Q: A leucine sits between a glutamate and an aspartate on the target, a greasy side chain with acidic neighbors. What protein is this, and what does a nanobody make of that spot?

The target sequence: MTFLALGYLRTDVSRQQREWDEARIRSLARRLGYDLADTIACDADDPVQVQRLMETVHELDVEAVIVPTADHFDEHTVPAELIKVTDVITVAPEQTFARWSTGALPRHD

The starting nanobody: DVQLQESGGGLVQAGGSLRLSCAASGSILSFHIVGWWRQAPGKEREFVARINNDGSTRLADSVKGRFTISIDSAENTLALQMNRLKPEDTAVYYCFAYRGTSYWGQGTQVTVSS

Predicted complex (target, then binder):
Amino acid sequence: MTFLALGYLRTDVSRQQREWDEARIRSLARRLGYDLADTIACDADDPVQVQRLMETVHELDVEAVIVPTADHFDEHTVPAELIKVTDVITVAPEQTFARWSTGALPRHD
Amino acid sequence: DVQLQESGGGLVQAGGSLRLSCAASGSILSFHIVGWWRQAPGKEREFVARINNDGSTRLADSVKGRFTISIDSAENTLALQMNRLKPEDTAVYYCFAYRGTSYWGQGTQVTVSS
Repeated sequence: MTFLALGYLRTDVSRQQREWDEARIRSLARRLGYDLADTIACDADDPVQVQRLMETVHELDVEAVIVPTADHFDEHTVPAELIKVTDVITVAPEQTFARWSTGALPRHD
Repeated sequence: DVQLQESGGGLVQAGGSLRLSCAASGSILSFHIVGWWRQAPGKEREFVARINNDGSTRLADSVKGRFTISIDSAENTLALQMNRLKPEDTAVYYCFAYRGTSYWGQGTQVTVSS
């Protein structure tokens, strides 16, 4: 079974490179064997940026969120609340922040 | 506002077949993903089958070879053909569509008796 992924970017971070960032996300998803459902783009004025992403991750049971760089998150850091519910994969540098276990015991994977 | 309405659920003996349908108020072909999820009592909702952006289909391993997902564009419906049903397939089956926003049907009960 091919797992589902979502792309995420902030338009105020991508700016003129938005189409390139979307293409990089799509290319990485394909290479890693994900079906990419959508790339969610938020602007600087969006009051619920990561929350909207997390809602979609939950509803689709998404296995990974793919972002161009960690700069697309506040303080240039992948949010802990996101990693609790899904893997997060950055494109540049290519890095995976593995999903945390829910509950008291670590998962065996 | 998209509305999804499932039909075709019911009670069937193990080994039997059912066909679920999902009618959409908007064009079914306009969605990035359409599919079926199910939830058995006391369990989390789980993926069953989907049709992706590029028209490719994916099925959960537990139903592969037994279930088929398709779109009838003339009727504007999503269908799930379920063959060789097992008691483990007993669940509420939900139609799902995604186009930047997620839309869920109300669900239809499928009960497979041994």

A: It is a Nocardia protein containing a resolvase/invertase-type recombinase catalytic domain, and the sequence may be just one domain. None of these binders has been made or assayed, so structures and binding effects alike are predictions. Numbering runs sequentially along each chain, with no antibody scheme.

The leucine is target L60, on a helix. The nanobody's CDR3 residues F96 and Y98 rest against it, while its S102 and W104 meet target E59. In CDR1, H32 touches target D38, and in CDR2, R50, N52 and R58 gather around target D35.

Q: What does the nanobody substitution I33→V do in CDR1?

A: It is predicted to be advantageous. I33 lies against target L4 and A37, whereas the shorter valine touches L4 and L60, and the whole nanobody shifts. Binder H32 gains packing and a hydrogen bond to the backbone of target A37, and W37 reaches target H58. R50 gives up its salt bridge to target D35, and N52 its hydrogen bond there. Removing a methyl group probably allows a better overall seating. This becomes the best design so far.

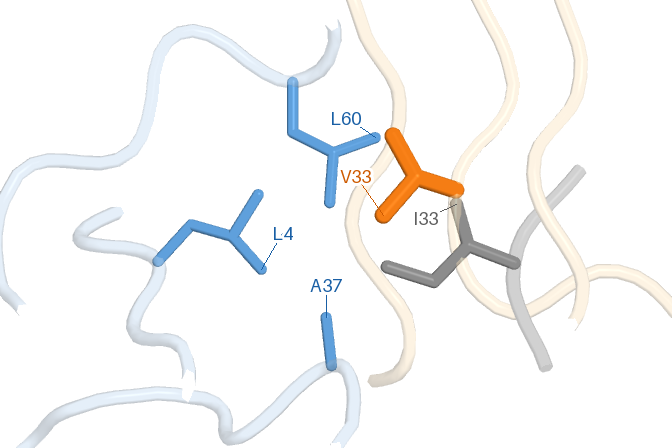
I33→V near target L4, A37 and L60, with the old side chain gray, the new one orange and target residues blue. Throughout, dashed lines are the polar contacts of just the one model drawn; a bond that most other predictions lack is treated as absent in the text.

Q: And N53→S, in CDR2?

A: The substitution is predicted to be tolerated, with no real change in rank. Serine keeps the backbone hydrogen bond to target D35 and adds one from its side chain, but binder D54 loses its own backbone bond to D35. Gain and loss may cancel. N53 stays.

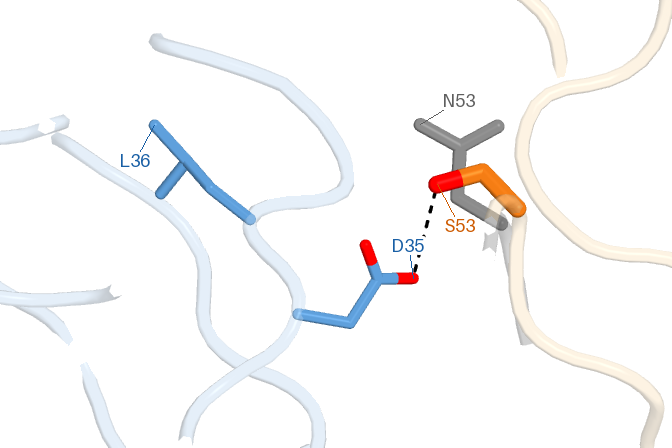
N53→S beside target D35 and L36.

Q: How does Y98→H fare in CDR3?

A: It ranks far lower than the best design so far. The tyrosine hydrogen-bonds to target D38 and lies against D38, T56 and L60. Histidine keeps all of that except T56, and binder G100 gains a backbone bond to D38, but F47, N52 and S56 lose packing elsewhere. The smaller ring seems unable to fill the space and steady the interface.

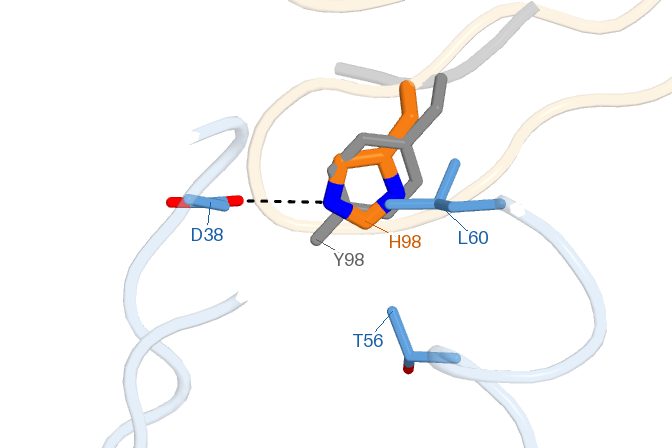
Y98→H with target D38, T56 and L60.

Q: What about Y98→L?

A: The predicted effect is strongly negative. No reliable bound arrangement emerges, so there are no new contacts to read. Leucine is hydrophobic, but lacks tyrosine's flat ring and cannot hydrogen-bond to target D38 through its side chain.

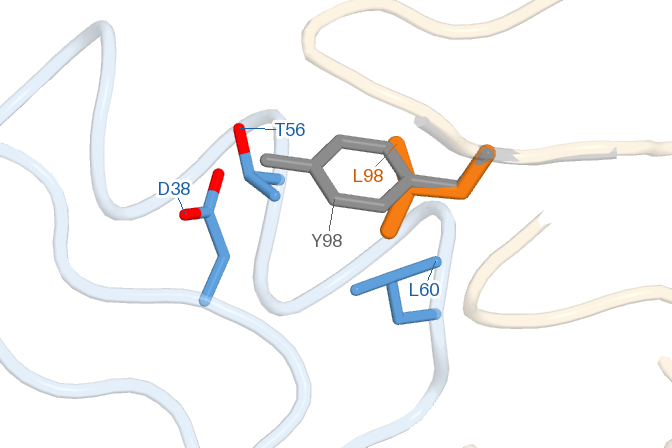
Y98→L laid onto the earlier design's pose, near target D38, T56 and L60.

Q: And Y98→R?

A: It is predicted to destabilize the complex severely, leaving the nanobody's placement uncertain. Arginine could in principle pair with target D38, but a flexible, charged chain is probably a poor replacement for a ring against T56 and L60.

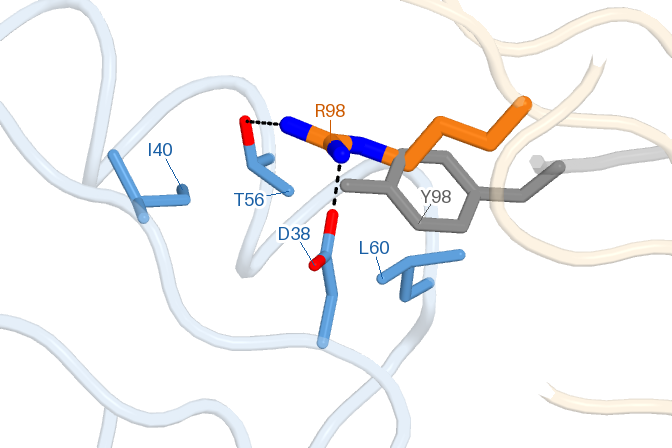
Y98→R among target D38, I40, T56 and L60.

Q: What happens with R58→F in CDR2?

A: This mutant ranks lower. In the shifted pose, binder R58 forms salt bridges with target D61 and E63. Phenylalanine trades them for packing on target M1. Binder R50 also loses its salt bridge to E63 and its hydrogen bonds to the backbone of L60 and D61, which suggests that the two positive residues work together.

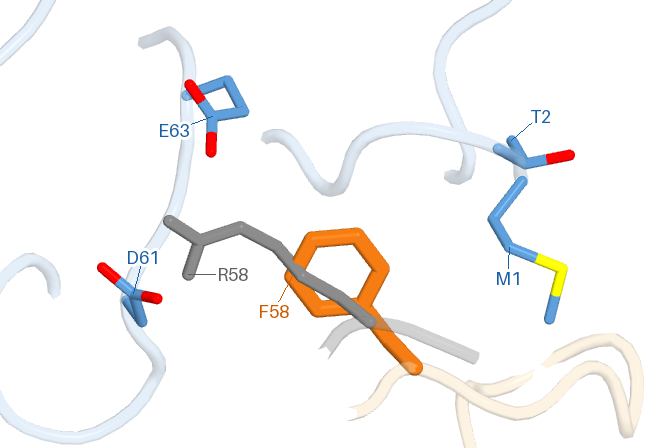
R58→F with target M1, T2, D61 and E63.

Q: What does S102→Y do in CDR3?

A: It is predicted to be very damaging. The serine hydrogen-bonds to target E59, and with tyrosine no dependable pose is found. Both carry a hydroxyl, but tyrosine holds it much farther out, on a ring that may not fit beside the helix.

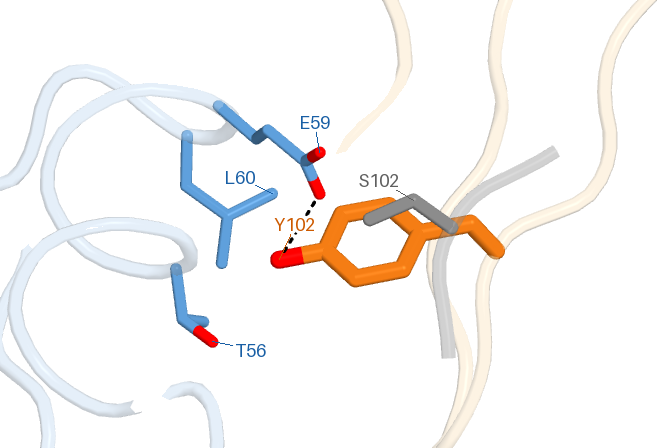
S102→Y next to target T56, E59 and L60.

Q: How does Y98→N compare?

A: It ranks much lower, with no convincing binding geometry. Asparagine can donate a hydrogen bond, but is probably too short to reach target D38 while covering T56 and L60 as tyrosine does.

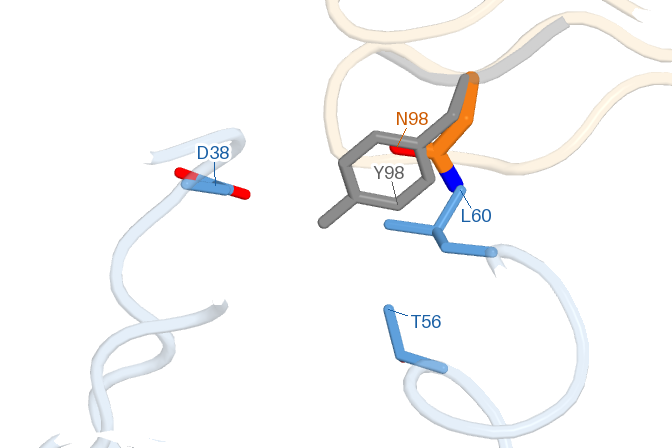
Y98→N placed on the earlier design's pose, beside target D38, T56 and L60.

Q: What about S56→N in CDR2?

A: The predicted effect is negative. Like serine, asparagine touches target T2, and binder R58 gains packing on target D61. However, binder N52 comes away from target L4 and D35, and N53 loses its backbone bond to D35. The amide appears to disturb the surrounding loop.

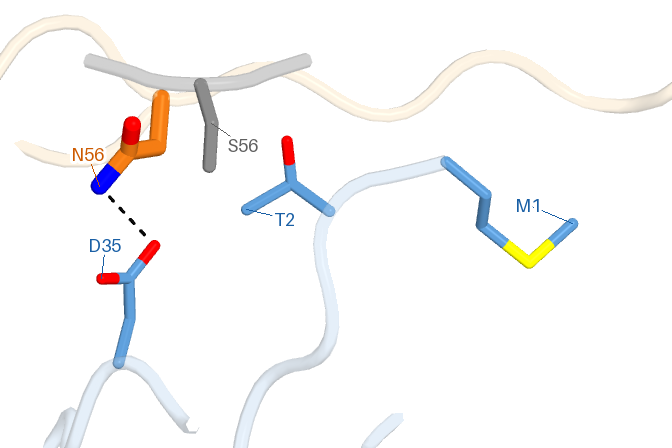
S56→N near target M1, T2 and D35.

Q: And S56→T?

A: Threonine is predicted to be tolerated, ranking about level. It only grazes target T2, where serine makes firmer contact, so that contact seems to count for little. The best design so far keeps S56.

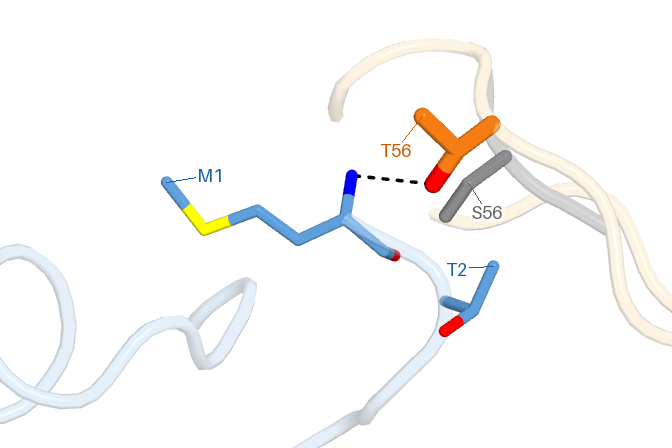
S56→T alongside target M1 and T2.

Q: What comes of R58→Y?

A: It is predicted to destabilize the complex greatly. The salt bridges to target D61 and E63 disappear, and tyrosine finds no lasting contact in exchange. Binder R50 again loses its bonds to target L60, D61 and E63. As with phenylalanine, a neutral ring appears ill suited to this acidic patch.

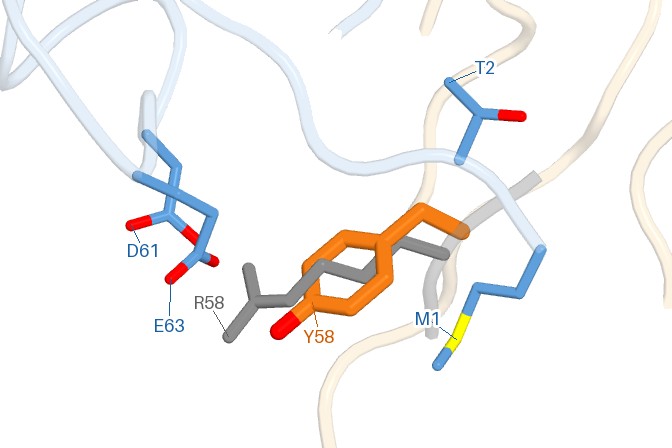
R58→Y with target M1, T2, D61 and E63.

Q: What does G100→V do in CDR3?

A: The mutant ranks far lower, and its position on the target is unresolved. The glycine only brushes target D38, so lost contacts explain little. Glycine can adopt backbone angles that valine resists, and the loop may need them.

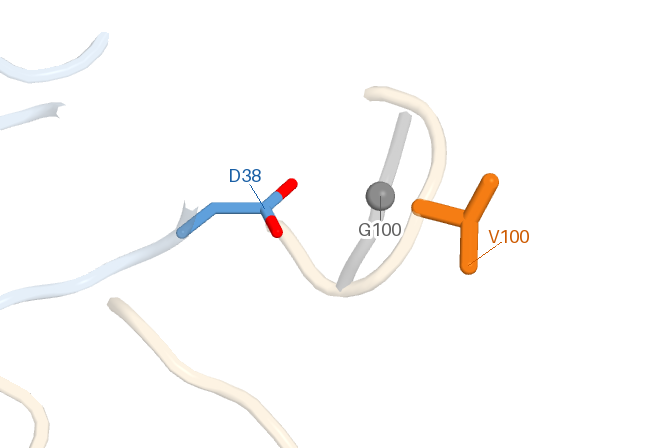
G100→V superimposed on the earlier design's pose, near target D38.

Q: How about N52→V in CDR2?

A: It is predicted to be damaging. The asparagine hydrogen-bonds to the backbone of target T2 and lies against L4 and D35, while valine keeps only L4. Binder V33 also loses L4, and N53 and D54 lose their backbone bonds to D35. The amide probably pins the loop in a way that a nonpolar side chain cannot.

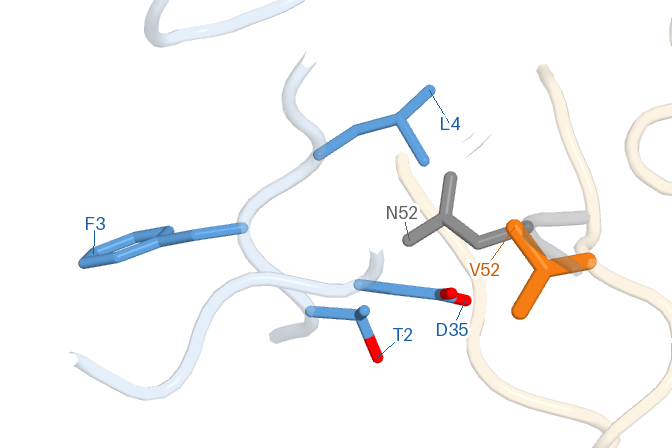
N52→V among target T2, F3, L4 and D35.

Q: And Y98→M?

A: Its predicted effect is strongly negative, and no trustworthy pose results. Methionine is long and hydrophobic, but has neither ring nor hydroxyl. Taken together, the substitutions here suggest that tyrosine's value lies in bonding to target D38 while spanning T56 and L60.

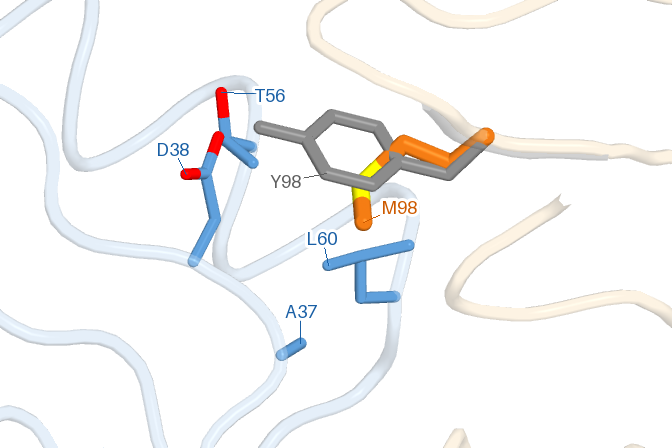
Y98→M overlaid on the earlier design's pose, with target A37, D38, T56 and L60.

Q: What happens with G100→Y?

A: It ranks lower. Tyrosine, like glycine, hardly meets target D38. Binder S56 gains a hydrogen bond to the backbone of target M1, but H32 loses its packing on A37. Since the smaller valine does worse, bulk alone is no explanation, and backbone preference is more plausible.

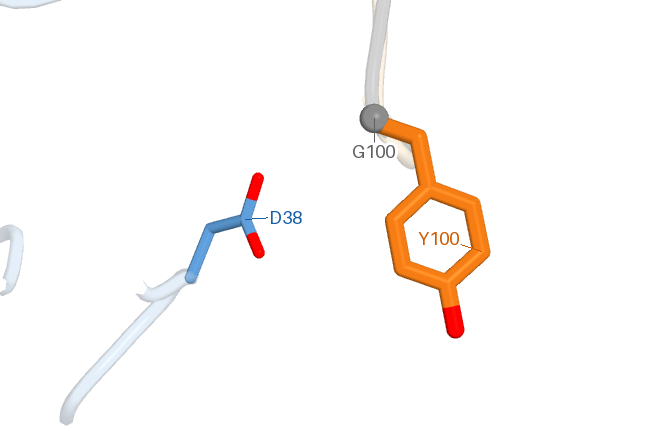
G100→Y beside target D38.

Q: What does D54→E do in CDR2?

A: The predicted effect is negative. Binder D54 touches target D35 and bonds to it through its backbone, despite their like charges. Glutamate keeps the repulsion and loses both contacts. Binder N52 gains a hydrogen bond to D35 but stops packing on it and on L4, and N53 loses its backbone bond. The longer side chain seems to unsettle the turn.

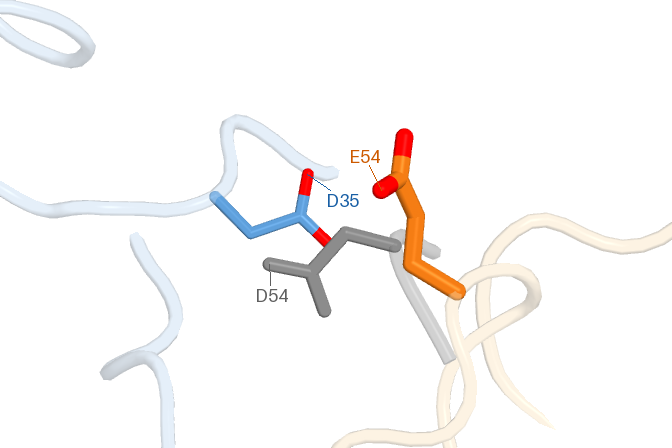
D54→E next to target D35.

Q: How does R58→K fare?

A: It is predicted to stabilize the complex. Lysine keeps the salt bridges to target D61 and E63, and binder W104 gains packing on target E59. Retaining the positive charge fits the pattern at this position, though the local contacts do not show why lysine outranks arginine. K58 joins V33 in the best design so far.

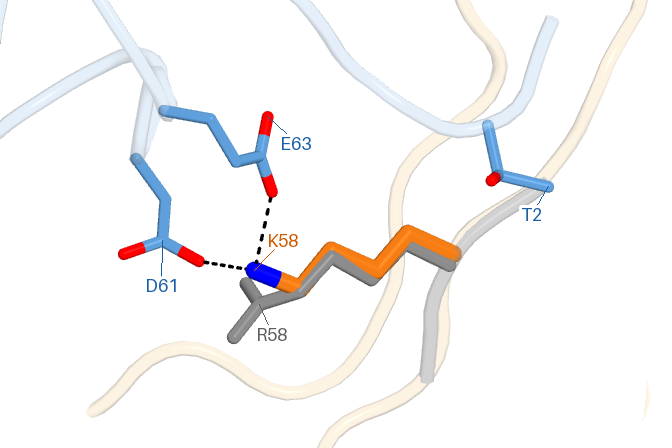
R58→K with target T2, D61 and E63.

Q: And S56→G?

A: This mutant ranks higher, and the substitution is kept. With K58 present, S56 lies against target M1 and hydrogen-bonds to its backbone. Glycine scarcely touches M1, and binder R50 loses a salt bridge to target D61, so the contacts do not account for the gain. Glycine may let the turn relax, which would fit the lack of benefit from threonine and asparagine.

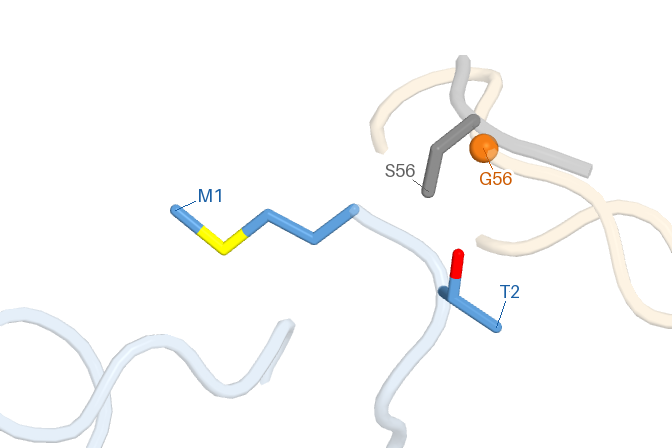
S56→G near target M1 and T2.

Q: Which design is best overall?

A: The one carrying I33→V, R58→K and S56→G. It ranks far higher than the starting nanobody, and its interface is predicted with confidence.

Its sequence: DVQLQESGGGLVQAGGSLRLSCAASGSILSFHVVGWWRQAPGKEREFVARINNDGGTKLADSVKGRFTISIDSAENTLALQMNRLKPEDTAVYYCFAYRGTSYWGQGTQVTVSS

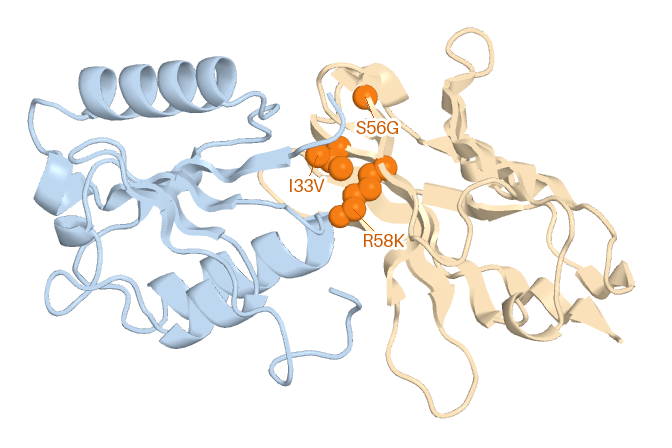
The whole final complex, with the target pale blue, the binder pale orange and the side chains that differ from the start as orange spheres.

Q: What does this target want from a binder?

A: The predictions favor hydrophobic cover for target L4 and L60, surrounded by partners for the acidic residues. Binder Y98 is central, bonding to target D38 while covering T56 and L60, with F96 alongside. At binder position 33, the compact valine is preferred to isoleucine. Target E59 takes a hydrogen bond from the small S102 and packing from W37 and W104.

Target D61 and E63 call for positive charge, best supplied by lysine at binder position 58, with R50 nearby. Against the target's N-terminus and D35, the predictions favor the amide of N52, the short D54 and glycine at 56, while position 53 accepts asparagine or serine. Glycine is also preferred at binder position 100.

They argue against replacing Y98, putting aromatic rings at binder positions 58 or 102, adding a side chain at 100, removing the polarity of N52 or lengthening D54.